# A minibinder for transketolase, change by change

The target was transketolase from a Pseudomonadota bacterium.

Target sequence: MTGLRSIPNLNVFRPADAAETFECWDHAISFDGTPSIIAVSRQKVDPIRKEFTKENKCSAGAYEISRTKSEIDLTILATGSEVNLAIEVSQKLATENIYSKVISMPCHELFDIQKKEYKSKILNETKHKISIEASTTDYWKKYVGENGIAFGIDDFGKSAPYQKIYEHFGLTTINIVKKVKEMINK

Starting binder sequence: RTEEQLKELAKAIRRFILSVMAFVLVRDMYKEANDDGEFDDVEKAWLEYALEVVDNYFKEFEDALNQ

Co-folded model of the target and the binder:
């Protein structure tokens, strides 16, 4: 994924569920000026979209899928199959009075070209931001900033069951919640 | 038909075919997520919308064909 994101004029989509998959396909089909790659999980993926809307939210590259309170402490960015993990983290944090929004970011390239006002609405509501993707973290650092944490995989060559890889790199609800509590309490 | 009209027709056909493939993919993703084999109301709404989008691409193909 990271290598593909280095290619100029290429949209790389990582949809989180079936609804996002369709929105990403619809965007890619309708736009002639930019080639697209759509990376879908081979795993069974629980839906994140609990309501139907005609608005193609993936066309903005990133959008808010949920929040646990009107005033929040944390922004959680995720892509693809990690959006469900981000929602679990958000819900667990709320039980400990840490409130957050979850941003699904199916396409970095589309988000980067949005107007400043939209990007600020997504990124600058909270001081603390984290990202969750089972990939290298460098591309997330421009979004989460120096006060944030990008959770990912920065080691090549692991060949193991998916769950074992996530546990090894700390991509678990328990570990992410622990790290967030340490970050916010600093 | 002009070369430009043939290019627009080919583009419209491609878009229609891809939209059908996208619909099938989404339907299959919803089927795999469901244990009872029935689509719930939200899934039905998404599939109906996806079919509406496919129909719109078909109409674009029809328009290009009739130029």
């Amino acid at each position: 994924m990271t290598g593909l994101r280095s290619i100029p004029n290429l949209n790389v989509f990582r949809p989180a569920d079936a609804a996002e998959t369709f929105e990403c396909w619809d965007h890619a089909i309708s736009f002639d000026g930019t080639p697209s790659i759509i990376a879908v999980s081979r795993q069974k993926v629980d839906p994140i979209r609990k309501e139907f809307t005609k608005e193609n939210k993936c066309s903005a590259g990133a959008y808010e899928i949920s929040r646990t309170k009107s005033e929040i402490d944390l922004t959680i960015l995720a892509t693809g199959s990690e959006v469900n993990l981000a929602i679990e983290v958000s819900q667990k944090l709320a039980t400990e009075n840490i409130y957050s929004k979850v941003i699904s970011m199916p396409c970095h390239e589309l988000f980067d070209i949005q107007k400043k006002e939209y990007k600020s609405k997504i990124l600058n509501e909270t001081k603390h931001k984290i990202s969750i993707e089972a990939s290298t973290t460098d591309y997330w650092k421009k979004y989460v900033g120096e006060n944030g944490i990008a959770f990912g995989i920065d080691d090549f060559g692991k060949s193991a069951p998916y769950q074992k890889i996530y546990e090894h790199f700390g991509l678990t609800t328990i570990n992410i919640v622990k790290k967030v509590k340490e970050m916010i309490n600093k | 038909r002009t070369e430009e009209q043939l290019k627009e027709l080919a583009k419209a056909i491609r878009r229609f075919i891809l939209s059908v493939m996208a619909f099938v993919l989404v339907r299959d993703m919803y089927k795999e997520a469901n244990d009872d084999g029935e689509f719930d109301d939200v899934e039905k709404a998404w599939l109906e919308y996806a079919l509406e989008v496919v129909d719109n691409y078909f109409k674009e193909f029809e328009d290009a064909l009739n130029q």

All structures and outcomes here come from computational prediction, and real binding may differ.

## Where the two helices meet the target

The first change was Met29Val, in the binder's first helix, where the methionine lay against target Asp17, Ala18 and Thr21. The modelled interaction got weaker, so the starting design remained the running best. Valine reached only Ala18, which suggests that a short, branched side chain cannot span this patch.

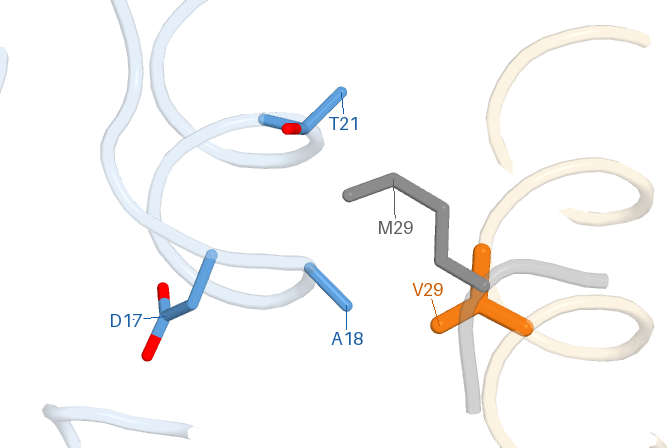
Met29Val beside target Asp17, Ala18 and Thr21, with the old side chain gray, the new one orange and target residues blue. Each close-up shows one of several predicted models, with close polar atoms joined by dashes; the text counts only contacts that most of the models share.

Trp46Ile and Tyr49Glu came together in the second helix. The tryptophan had touched target Ala19, Glu23 and Phe52, and the tyrosine target Phe22, Phe52 and Lys54. Predicted affinity was lower. Ile46 kept only Ala19 and Glu49 lost Phe22, although binder Tyr57 gained a hydrogen bond to the backbone of target Asp26. Reduced packing against the target's aromatic rings is a plausible cause.

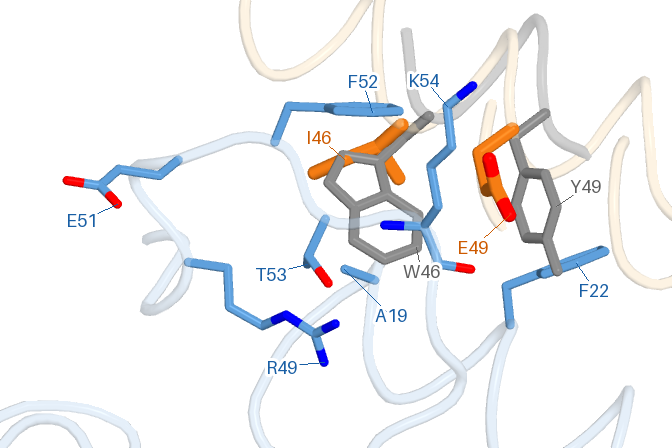
Trp46Ile and Tyr49Glu with target Ala19, Phe22, Phe52 and Lys54.

The same aromatic residues, with the same contacts around target Phe52, were next replaced through Trp46Phe and Tyr49Gln. This variant was inferior by the score. The binder adopted a different pose, with Phe46 against target Asp17, Ala18, Val40 and Val45, and Gln49 touching target Pro47 and hydrogen bonding to the Val45 backbone. The pair may have loosened the original anchorage, but neither change can be blamed alone.

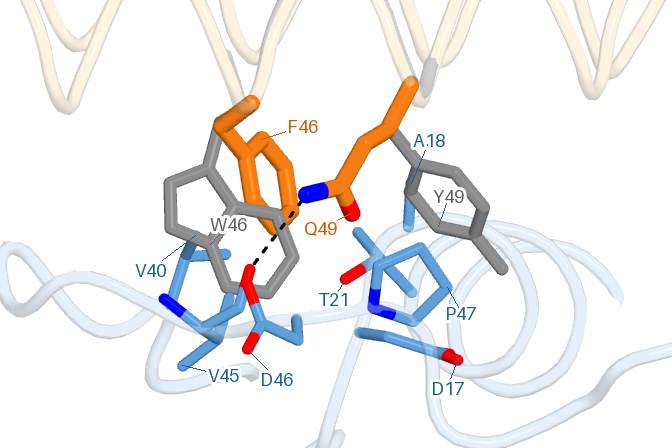
Trp46Phe and Tyr49Gln, with the old binder laid onto the new pose, near target Asp17, Ala18, Val40, Val45 and Pro47.

Glu32Tyr and Ala33Asp altered the end of the first helix, where both old residues grazed target Lys44 and the alanine also brushed Val45. The combination was expected to hurt. Tyr32 settled against target Gln43 and Lys44, while Asp33 remained marginal. Farther away, binder Tyr49 gained a hydrogen bond to the backbone of target Lys54 but left target Phe22, a loss that may have outweighed the added contacts.

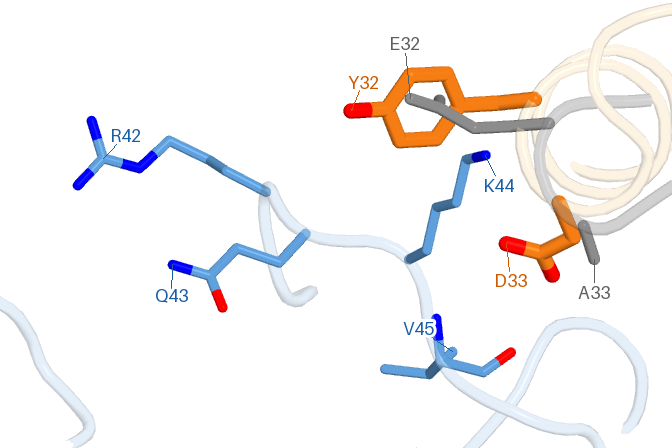
Glu32Tyr and Ala33Asp beside target Gln43, Lys44 and Val45.

Also in the first helix, Leu18Ile changed a residue resting on target Trp25 and Ile29, and Tyr30Phe one resting on target Ala18. Together they were predicted to diminish binding. Both new residues kept those partners, so local contacts do not explain the result. Among shifts elsewhere, binder Val26 replaced Leu25 against target Thr21, and binder Tyr49 again lost target Phe22.

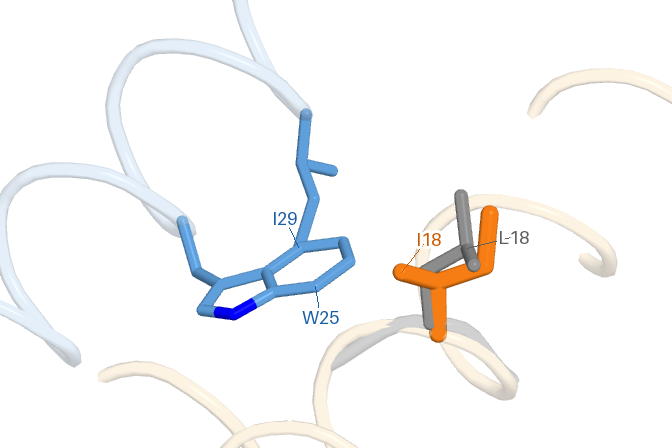
Leu18Ile with target Trp25 and Ile29.

## Around target Phe22 and Phe52

The next variant combined Ser19Tyr in the first helix with Ala50Glu in the second. The serine had only skimmed target Ile29, and the alanine sat against target Phe22. Predicted affinity was about the same, and the changes were not kept. Tyr19 contacted target Phe22, Asp26 and Ile29 and hydrogen bonded to Asp26 and Ser30, while Glu50 retained Phe22. However, binder Lys11 and Arg15 lost their salt bridges to target Asp32, and Arg15 its hydrogen bond to the Ile29 backbone. Gains and losses probably cancelled.

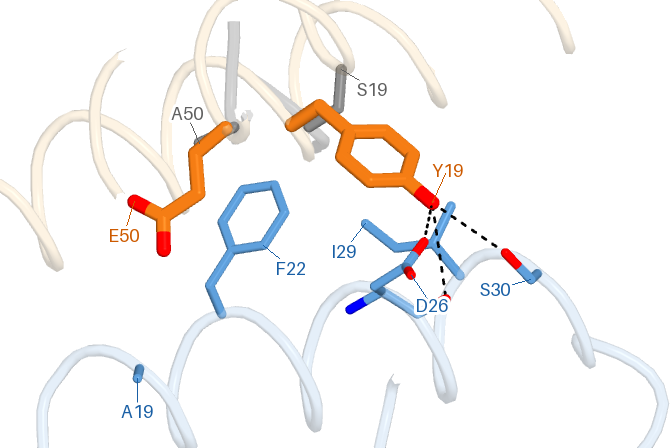
Ser19Tyr and Ala50Glu among target Phe22, Asp26, Ile29 and Ser30.

Tyr49Arg was tried alone, replacing the second-helix tyrosine that lay across target Phe22, Phe52 and Lys54. The modelled interaction got stronger, and this became the running best. Arginine kept both phenylalanines despite sitting near the like charge of Lys54. Binder Trp46 gained target Phe22, while binder Val26 lost target Ala18. Arginine's long hydrocarbon stem may cover the rings better than the glutamate or glutamine tried earlier, though the contacts do not clearly explain its advantage over tyrosine.

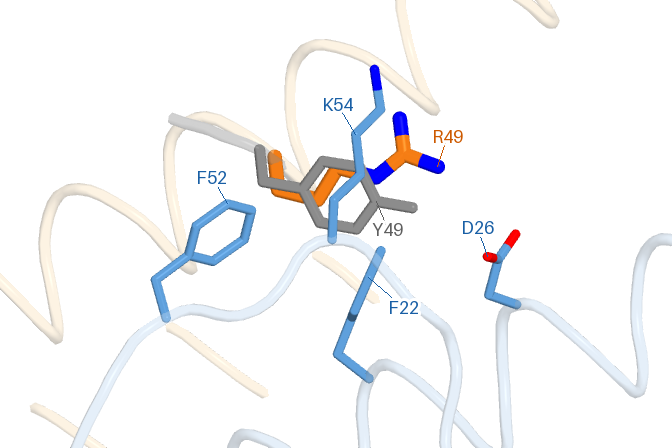
Tyr49Arg with target Phe22, Asp26, Phe52 and Lys54.

On that background came Ala22Asn and Trp46Phe. The first-helix alanine was touching target Trp25, and the tryptophan target Ala19, Phe22, Glu23, Arg49 and Phe52. The pair was predicted to boost binding and was carried forward. Asn22 contacted target Phe22 and Trp25 and hydrogen bonded to the Phe22 backbone, while Phe46 kept target Ala19, Arg49 and Phe52. Binder Val26 regained target Ala18, although binder Met21 lost target Trp25 and binder Met29 lost target Val40. The new hydrogen bond may have contributed, but neither change was isolated. Phe46 had also appeared in an inferior variant, so its value may depend on its neighbours.

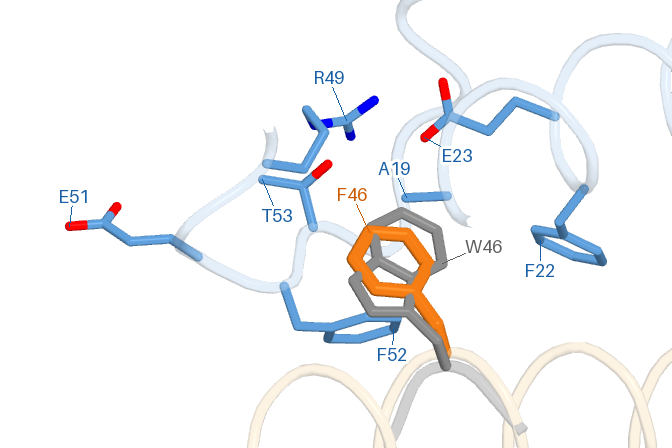
Trp46Phe near target Ala19, Phe22, Glu23, Arg49 and Phe52.

## The contact face of the first helix

Arg15Asn was paired with Met29Ser. The arginine touched target Ile29 and hydrogen bonded to the backbone of Ile29 and Ser30, and the methionine touched target Ala18 and Thr21. By the score, the variant was inferior to the running best. Asn15 still met Ile29 but made neither hydrogen bond, Ser29 reached only Ala18, and binder Val26 lost that alanine. Both replacements were probably too short to do the old residues' work.

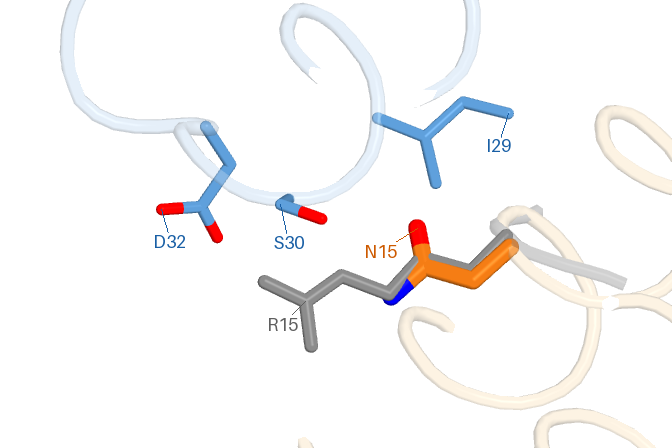
Arg15Asn beside target Ile29, Ser30 and Asp32.

Asn22Lys and Met29Ile followed, replacing the asparagine that lay against target Phe22 and Trp25 and the methionine over target Ala18 and Thr21. Predicted affinity was far lower. The binder could not be placed reliably, leaving no new contacts to interpret. A long, charged lysine may fit poorly against the aromatic rings, and branched isoleucine may share valine's limitation at position 29, but their effects cannot be separated.

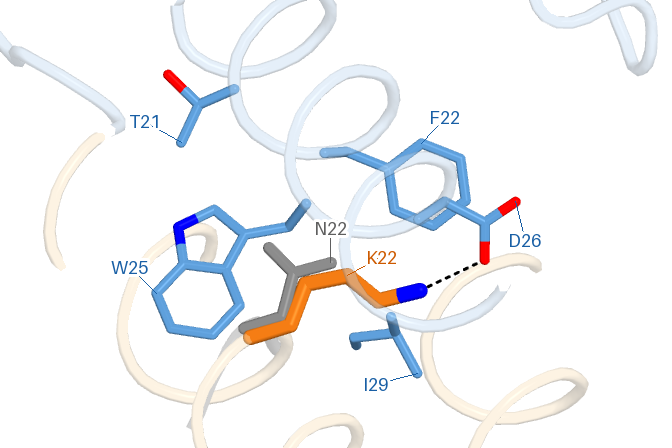
Asn22Lys with target Thr21, Phe22, Trp25, Asp26 and Ile29.

## The rim and the connecting loop

Asp28Glu lengthened a first-helix side chain that had no lasting contact with the target. The modelled interaction was essentially unchanged, and the running best stood. Glutamate found no steady partner either, as might be expected for a conservative change off the contact face.

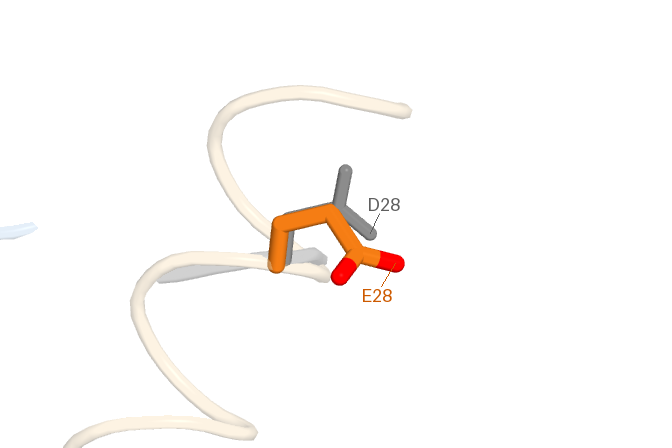
Asp28Glu, with no target residue close enough to be drawn.

Glu32Arg and Asp35Gly removed acidic side chains near target Lys44, which Glu32 touched and Asp35, in the binder's loop, held in a salt bridge. The pair was expected neither to help nor to hurt and was not retained. Arg32 still touched Lys44, Gly35 had no stable partner, and binder Met29 gained target Asp17 and Val40. Either the salt bridge was worth little, as is common for exposed ones, or the added packing offset its loss.

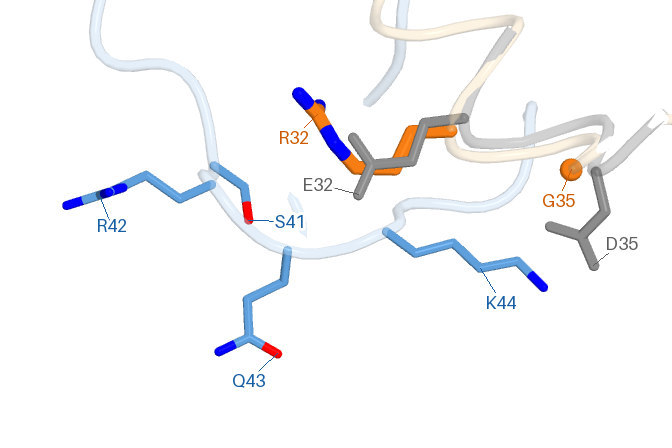
Glu32Arg and Asp35Gly near target Arg42, Gln43 and Lys44.

Glu3Pro affected the start of the first helix, where the glutamate made no consistent target contact. The variant was about level by the score and was set aside. Proline likewise stayed clear of the target, though binder Ala33 picked up target Pro47. A helix's first turn often tolerates proline, which may explain the lack of a penalty.

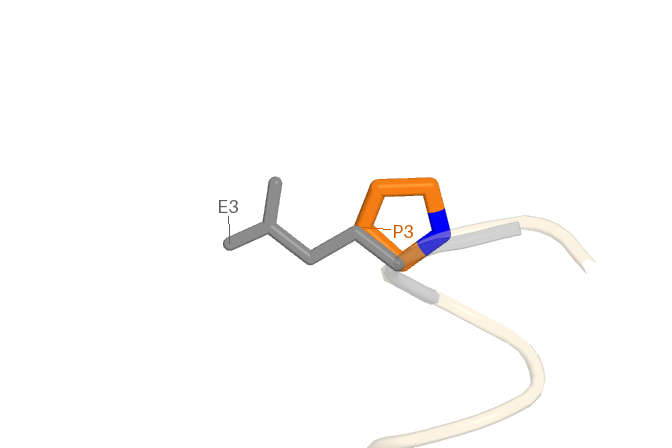
Glu3Pro, with no target residue near enough to show.

## From target Ala18 to Trp25

Leu18Glu and Val26Thr put polar groups into the first helix, where the leucine was touching target Ile29 and the valine target Ala18, Thr21 and Phe22. Predicted affinity was higher, and both changes entered the running best. Glu18 lay against target Trp25 and Ile29 and hydrogen bonded to Trp25, while Thr26 kept Ala18 and Phe22. Binder Met21 regained target Trp25, and binder Ala33 met target Pro47. A carboxylate can accept a hydrogen bond from tryptophan's ring NH, a plausible source of the gain, although the threonine's share is unknown.

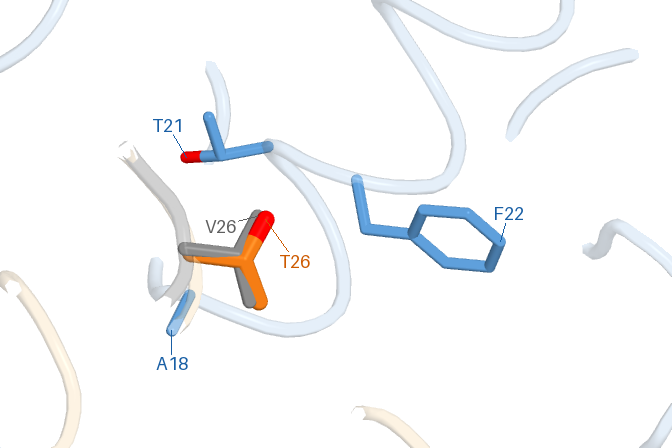
Val26Thr with target Ala18, Thr21 and Phe22.

Glu4Ala and Met21Gln changed a first-helix glutamate with no regular target partner and the methionine resting on target Trp25. Predicted binding stayed much the same, so neither was kept. Ala4 remained out of contact, Gln21 still lay against Trp25, and binder Tyr30 gained target Pro47. Glutamine, similar in length to methionine, apparently supplied comparable packing.

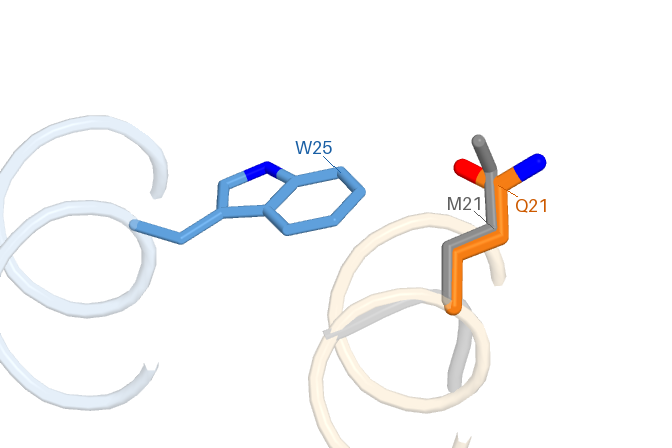
Met21Gln beside target Trp25.

## The interface as a whole

The best design overall carried Leu18Glu, Ala22Asn, Val26Thr, Trp46Phe and Tyr49Arg. It was far superior to the starting design by the score, and its interface was predicted with confidence.

Final binder sequence: RTEEQLKELAKAIRRFIESVMNFVLTRDMYKEANDDGEFDDVEKAFLERALEVVDNYFKEFEDALNQ

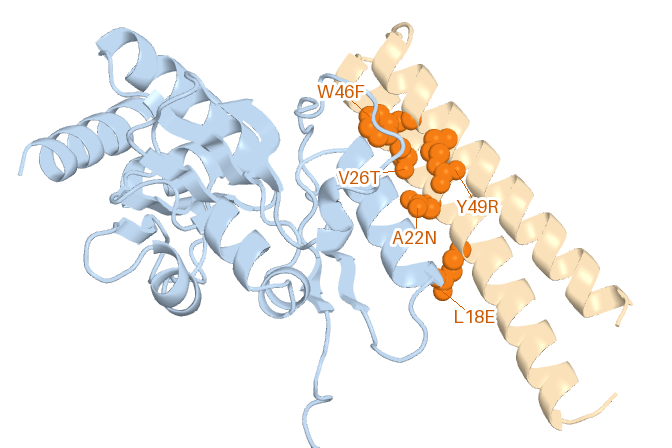
The whole final complex, with the target pale blue, the binder pale orange and side chains that differ from the start as orange spheres.

The predictions favor a binder that covers target Phe22, Trp25, Ile29 and Phe52 with side chains that pack closely, some also forming hydrogen bonds. On the second helix, that means arginine at binder position 49, the only gain traced to a single change, beside an aromatic residue at 46. On the first, they favor Asn22 reaching the backbone of target Phe22, Glu18 bonding to target Trp25, and a compact Thr26, although each arrived with another change.

Long side chains appear preferred toward the ends of that face, with binder Met29 spanning target Ala18 and Thr21, and binder Arg15 reaching the backbone of target Ile29 and Ser30. Binder positions 3, 4, 21, 28 and 35 tolerated the replacements tried, without predicted benefit. The predictions argue against short or branched residues at 29 and, less certainly because the changes were paired, against lysine at 22, asparagine at 15, isoleucine at 46, glutamate or glutamine at 49, Tyr32 with Asp33, and Ile18 with Phe30.